Researcher: The target is an SCP2 domain-containing protein, with this sequence: MILSSDAVFQKISDGLKGNEAKAKAVNGVFLYKITKDGKAVKEWTLDLKNAKIYEGPAKDVKVDTTLTVSDEDMVDIAVGKLNPQSAFMKGKLKIAGNIMLTQKLAPLLKQADAKL

The starting minibinder is: QTIKERGKSAVRYLMKHSGEKDVREFFLNSLEASKGKPKKDVREFFEGFFEELSKRDPELFRELFRKYKKSQ

The predicted pose of the binder on its target:
Amino acid sequence: MILSSDAVFQKISDGLKGNEAKAKAVNGVFLYKITKDGKAVKEWTLDLKNAKIYEGPAKDVKVDTTLTVSDEDMVDIAVGKLNPQSAFMKGKLKIAGNIMLTQKLAPLLKQADAKL
Amino acid sequence: QTIKERGKSAVRYLMKHSGEKDVREFFLNSLEASKGKPKKDVREFFEGFFEELSKRDPELFRELFRKYKKSQ
């Protein structure tokens, strides 16, 4: 299934290619669960310990933080329409596990978005 | 999984795994994210946050609650 949020993860992946040291400094593994119409439809793994991003569940690494968000809300976060902290507080972004690692992730994602 | 419970859970996690510095940082980030558009959900979140914090760290609770009240 092709989702609007696929472009967001591709931009993050592209941004990491020039910033592997910054990604590894986060030292965390994030699992994004993308929903559409209330159903989980896709997963992305951000394995920042190894500076790798790929579709699907984590491979040979333990997930530190799982983020659940709709396809539409993920795009809104990426374009700056929805603040991720506000989304968490409202329940639009569900976070399980290490919530402080998520705070470290945000600056990295902003740099990736600035690269288009 | 209520919004109030999310506030409580954040405090539980931070106090167990991090400490006061991270609680302050998380609170300030949450407060900044809530500026300009106070909502029922934002108030409910902080209600849970402060309810749990008051049980675990009354001194930090008083510090952060004063900042919260000033921002309102």

Modeller: All the structures and binding effects we discuss are computed predictions, not laboratory measurements.

Researcher: The first trial is F46L, in the binder's third helix. How does it fare?

Modeller: Predicted binding is essentially unchanged, so the parent sequence, our running best, stays as it is. F46 rests against target M89, whereas leucine makes no lasting contact. Binder Y13 gains hydrogen bonds to the backbone of target G97 and N98, which may offset that loss.

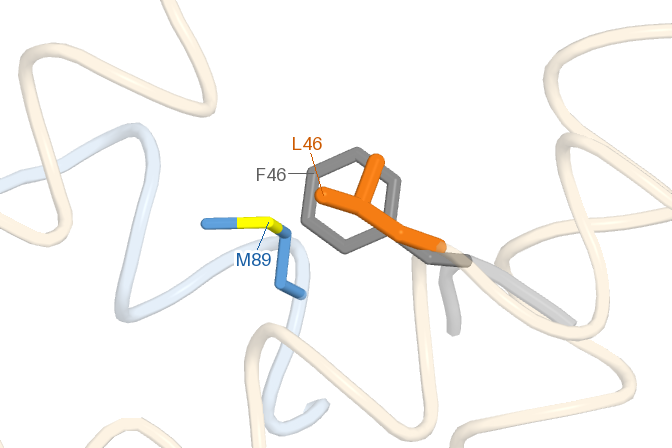
F46L is shown beside target M89, with the old side chain gray, the new one orange and the target blue. These views use one predicted model apiece and draw its polar contacts as dashes; some don't hold up in repeat predictions, and the text doesn't count them.

Researcher: What about A33N, in the second helix?

Modeller: The calculation disfavors it. Alanine sits against target Q85 and S86, but the asparagine variant has no reliable placement on the target. Its amide may be giving up water without finding a hydrogen-bond partner.

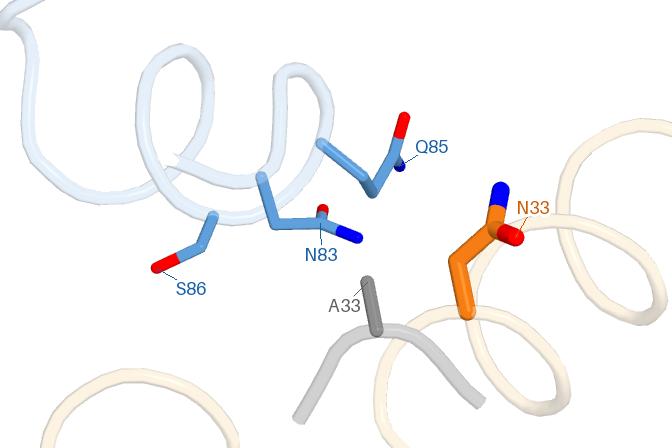
A33N is shown with target N83, Q85 and S86.

Researcher: And D22M, earlier in that helix?

Modeller: Predicted binding is reduced. The aspartate touches target M100, and although methionine might seem a natural partner for another methionine, the resulting complex is uncertain. The old contact doesn't explain why.

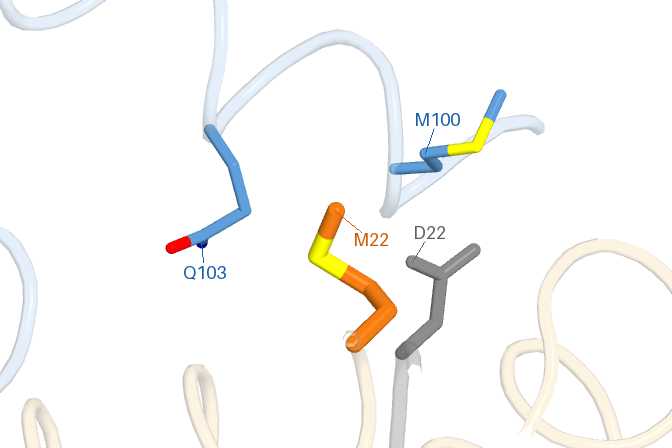
D22M appears with target M100 and Q103.

Researcher: How does A33M compare with the parent sequence?

Modeller: They are about level in the calculation, so alanine stays. Methionine keeps the contact with target Q85 and exchanges S86 for Q103, while binder S30 and F46 lose touch with target M89. Since a long side chain is tolerated, asparagine's problem is probably polarity or shape more than size.

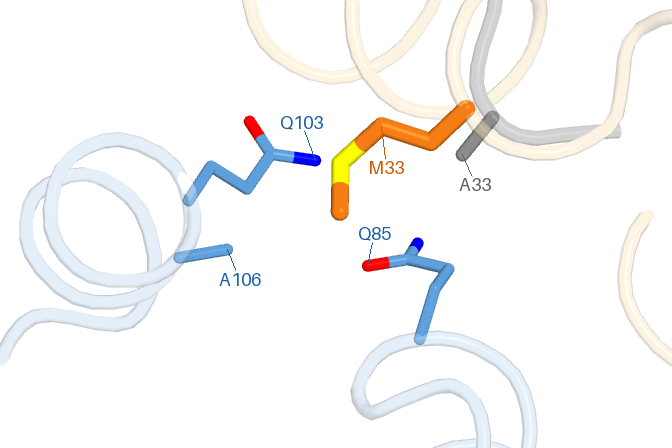
A33M is shown with target Q85, Q103 and A106, with the old binder overlaid on the new pose.

Researcher: What does L14V do in the first helix?

Modeller: It reduces predicted binding. Leucine lies against the hydrophobic target residues I99 and M100, and with valine no dependable pose emerges. Valine is also nonpolar, but it may be too short to reach them, and it is generally less suited to a helix.

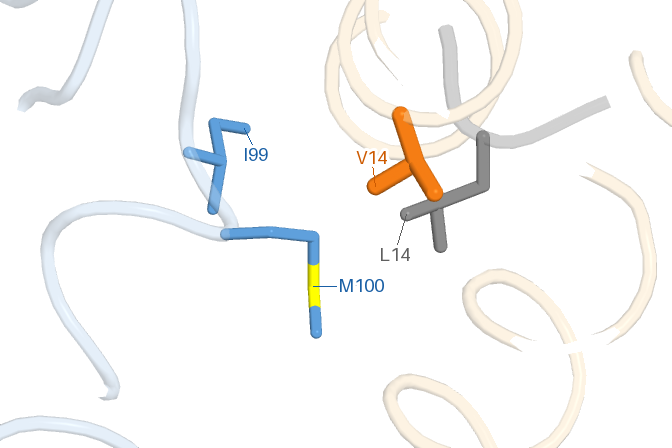
L14V is drawn beside target I99 and M100.

Researcher: And F26N, in the second helix?

Modeller: That is disfavored by the calculation. The phenylalanine ring meets target F88, I99 and M100, a nonpolar patch that a small polar amide would probably cover poorly. The variant's position is too uncertain to assign new contacts.

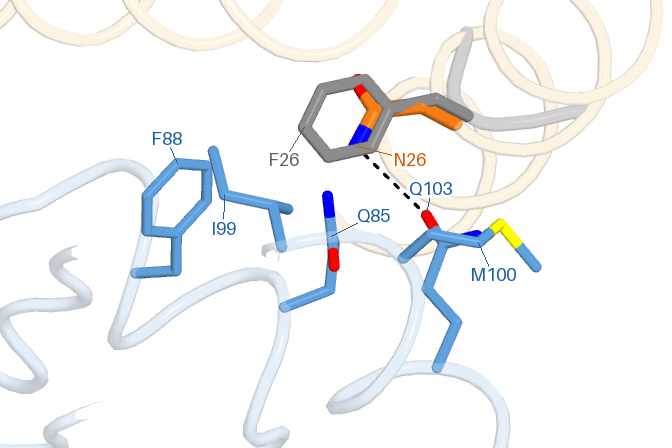
F26N is shown among target Q85, F88, I99, M100 and Q103.

Researcher: What happens with F26A?

Modeller: Predicted binding is reduced here too, with no convincing bound arrangement. Alanine is nonpolar and suits a helix, yet it lacks the ring that meets target F88, I99 and M100. Together, the edits at this position suggest a need for hydrophobic bulk.

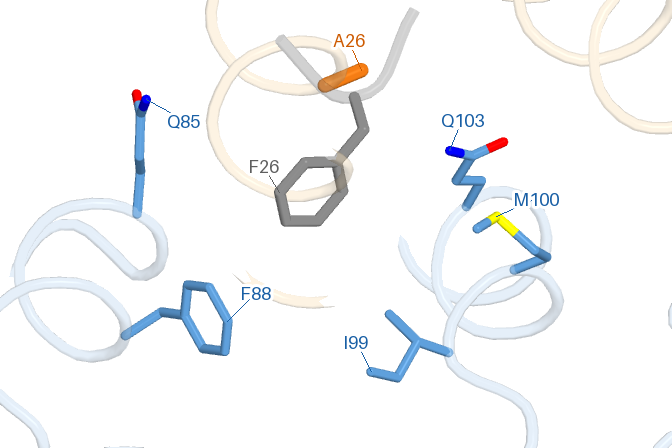
F26A is shown among target Q85, F88, I99, M100 and Q103.

Researcher: How about F45M, in the third helix?

Modeller: The calculation disfavors it. F45 leans on target F88 and M89, and the methionine variant cannot be placed with any certainty. A flexible hydrophobic chain may be a poor substitute for a broad, rigid ring.

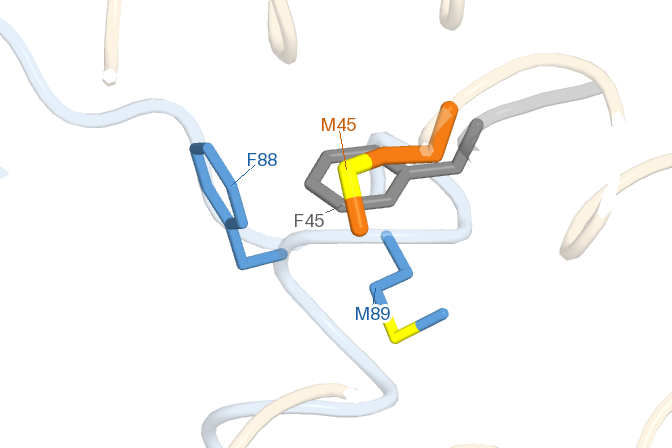
F45M appears beside target F88 and M89.

Researcher: What about S18V, in the loop after the first helix?

Modeller: Predicted binding is reduced. Serine only grazes target M100, and the valine variant has no trustworthy pose, so contacts say little. Valine branches close to the backbone and may restrict how the loop turns.

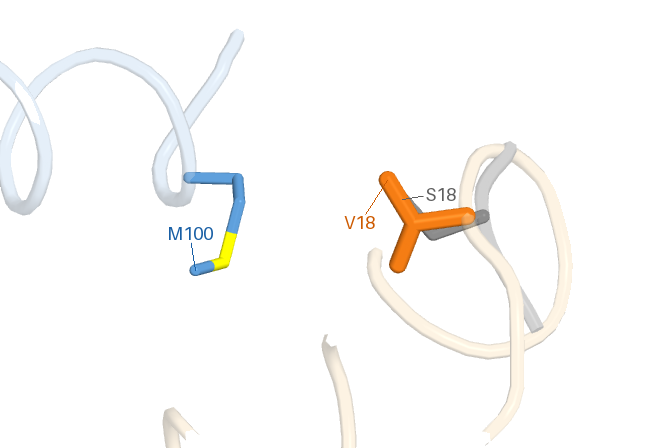
S18V is drawn with target M100.

Researcher: And E25F, in the second helix?

Modeller: Predicted binding is about the same, and the edit is not kept. Glutamate hardly reaches target M100, while phenylalanine lies against both M100 and Q103. Extra contact does not necessarily bring a computed gain.

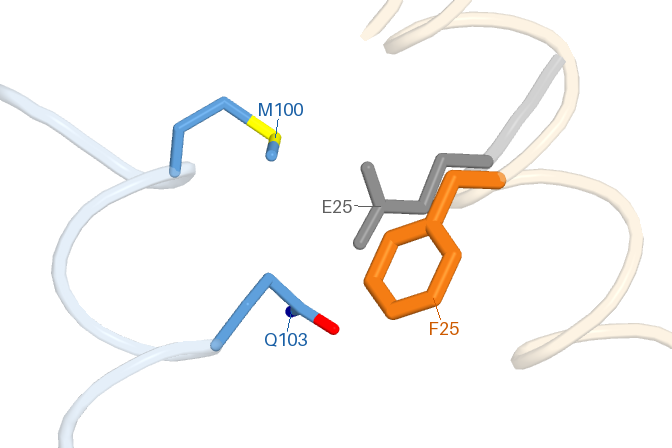
E25F is shown with target M100 and Q103.

Researcher: How does S30F fare, further along that helix?

Modeller: The calculation has no clear preference, so serine remains. Serine hydrogen-bonds to target Q85 and touches M89. Phenylalanine bonds to Q85 through its own backbone and rests against target Q85, F88 and M89. However, binder F26 loses target F88, among other shifts, so gains and losses may cancel.

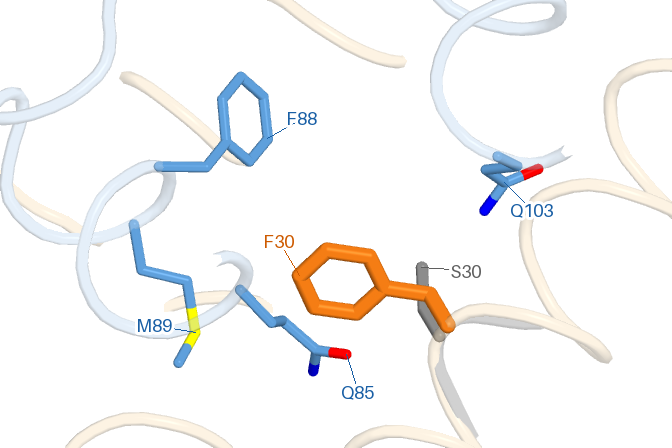
S30F is shown with target Q85, F88, M89 and Q103, with the old binder overlaid on the new pose.

Researcher: What does Q1E do at the binder's N-terminus?

Modeller: It leaves predicted binding effectively unchanged and is not carried forward. Neither residue makes sustained contact with the target, which probably explains why the added charge matters so little.

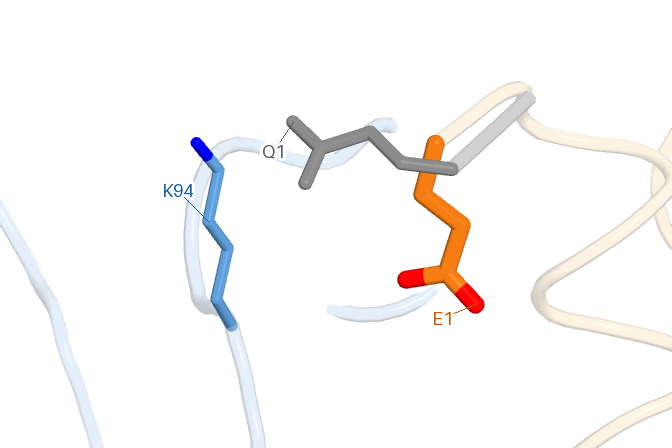
Q1E is drawn with target K94.

Researcher: Back in the third helix, what about F45R?

Modeller: It is disfavored by the calculation. The ring that meets target F88 and M89 gives way to a charged, flexible chain, and the binding arrangement becomes uncertain. With methionine also disfavored, aromatic shape seems to matter here.

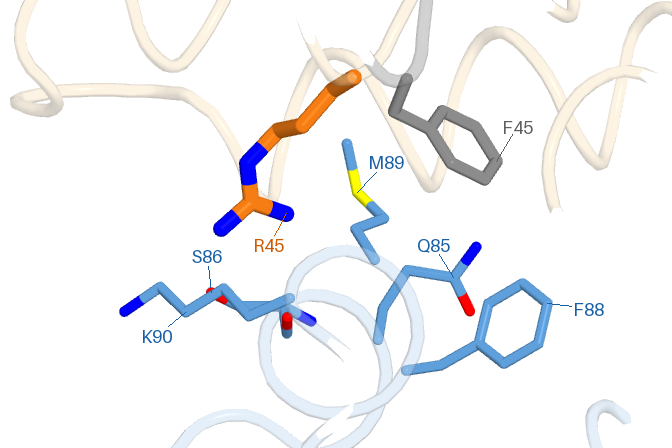
F45R is overlaid on the earlier design's pose, with target Q85, S86, F88, M89 and K90.

Researcher: And S18N, in the loop?

Modeller: Predicted binding holds about steady, so the parent sequence stands. Like serine, asparagine only brushes target M100, while binder Y13 gains a hydrogen bond to the backbone of target N98. Asparagine tolerates more backbone conformations than valine, which may explain their different outcomes.

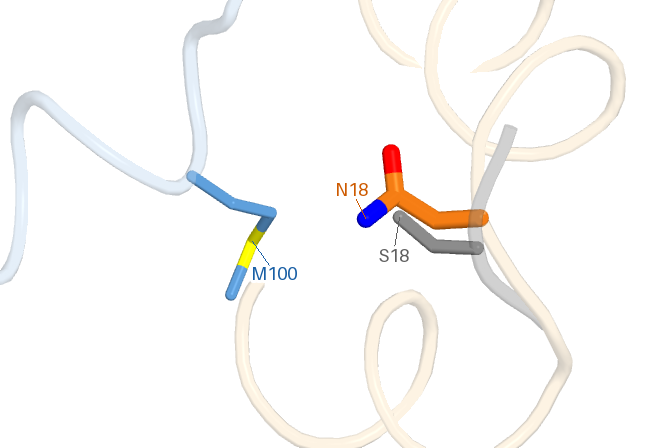
S18N appears with target M100.

Researcher: What about S18G?

Modeller: Predicted binding is improved, and S18G enters the parent sequence. Glycine still scarcely meets target M100, but binder Y13 now rests against that residue. The order of glycine, then serine and asparagine, then valine suggests that backbone freedom in this loop helps the neighboring helix settle onto the target.

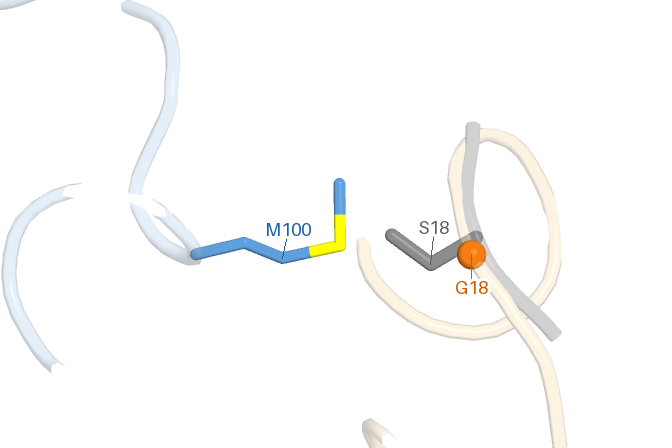
S18G is shown with target M100.

Researcher: On that background, how does Y13S fare in the first helix?

Modeller: It is strongly favored by the calculation and is carried forward with S18G. Tyrosine lies across target G97, N98, I99 and M100. Serine keeps the I99 contact and hydrogen-bonds to the backbone of target G97 and I99. Elsewhere, binder R6 gains a hydrogen bond to the backbone of target M89, binder A10 meets target F88, and binder H17 meets target N98. A small hydroxyl side chain plausibly satisfies the exposed backbone while letting the whole helix approach more closely.

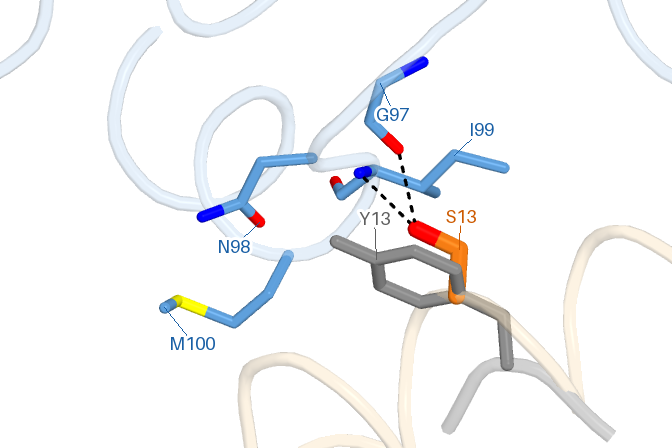
Y13S is drawn with target G97, N98, I99 and M100.

Researcher: What does S34L do in the second helix?

Modeller: It improves predicted binding and joins S18G and Y13S in the parent sequence. Serine makes only glancing contact with target M89, whereas leucine nestles against target Q85, S86 and M89. The backbone of binder A33 gains a hydrogen bond to target N83, though A33 loses target S86, and binder I3 now reaches target M89. Leucine probably fills space along the target helix that serine leaves open.

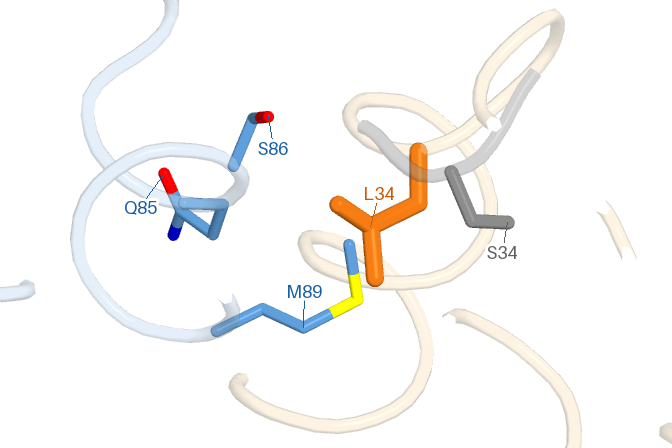
S34L appears with target Q85, S86 and M89.

Researcher: And S13E, in the first helix?

Modeller: Predicted binding is greatly reduced, so serine stays. Glutamate still touches target I99 but loses the hydrogen bonds to the backbone of G97 and I99. Binder I3, R6 and F26 also lose contacts with target M89, F88 and Q103, respectively. Like tyrosine, glutamate may be too large for a close fit, and its charged carboxylate cannot donate a hydrogen bond as serine can.

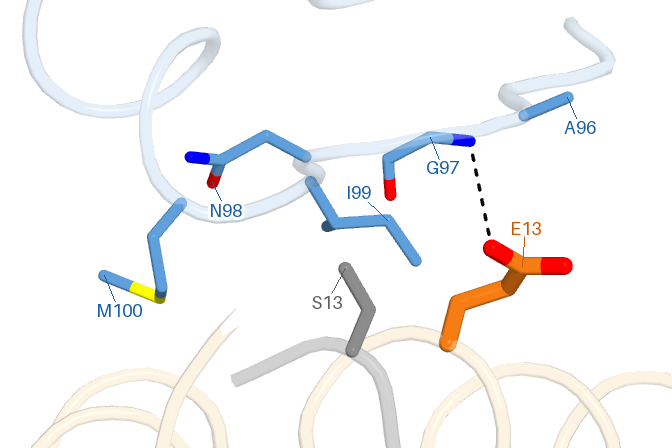
S13E is shown with target A96, G97, N98, I99 and M100.

Researcher: How about R6M, earlier in the same helix?

Modeller: The calculation strongly disfavors it. Arginine lies against target F88 and G91 and hydrogen-bonds to the backbone of target M89 and K90. Methionine touches target F88 and M89 but cannot supply those bonds. Their loss is the likely cause, and it apparently outweighs the new contacts from binder F26 and S30 to target Q85.

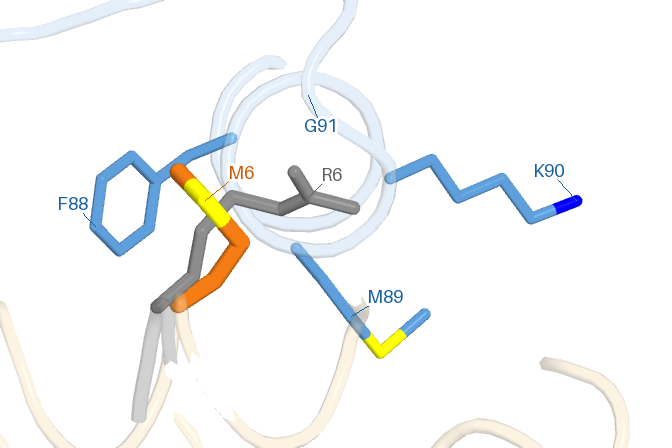
R6M is drawn with target F88, M89, K90 and G91.

Researcher: Which design is best overall?

Modeller: Y13S/S18G/S34L, whose predicted binding is greatly improved over the start and whose interface is modelled with confidence. Its sequence is: QTIKERGKSAVRSLMKHGGEKDVREFFLNSLEALKGKPKKDVREFFEGFFEELSKRDPELFRELFRKYKKSQ

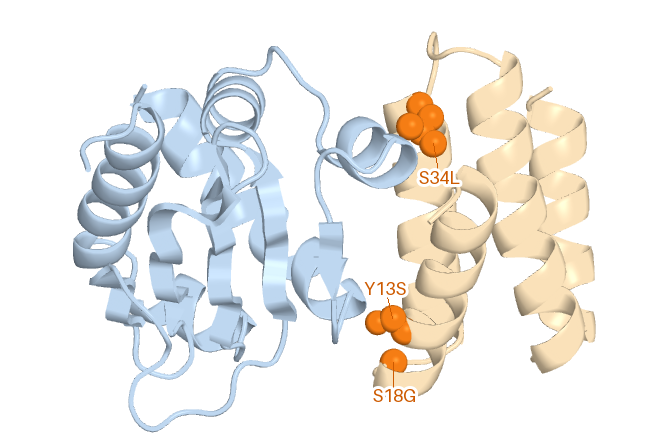
The whole final complex is shown with the target pale blue, the binder pale orange and the side chains that differ from the start as orange spheres.

Researcher: What does this target want from a binder?

Modeller: The predictions favor hydrophobic cover over target F88, M89, I99 and M100. On the binder, that means aromatic rings at 26 and 45 and leucines at 14 and 34. They also favor hydrogen bonds to the target's backbone: from binder R6 to target M89 and K90, and from a compact serine at binder position 13 to target G97 and I99. In supporting binder positions, glycine is preferred at 18, probably for flexibility, and aspartate is preferred to methionine at 22. Binder N29 hydrogen-bonds to target Q103, though no trial tests its importance.

The binder substitutions to avoid, by these predictions, are small side chains at 26, methionine or arginine at 45, valine at 14 or 18, asparagine at 33, and especially a large or acidic residue at 13 or methionine at 6. Extra bulk at 25, 30 or 33 brings no computed gain where it is tried, so the predictions favor hydrophobic side chains that fit a particular space, alongside polar groups that can reach the target's backbone.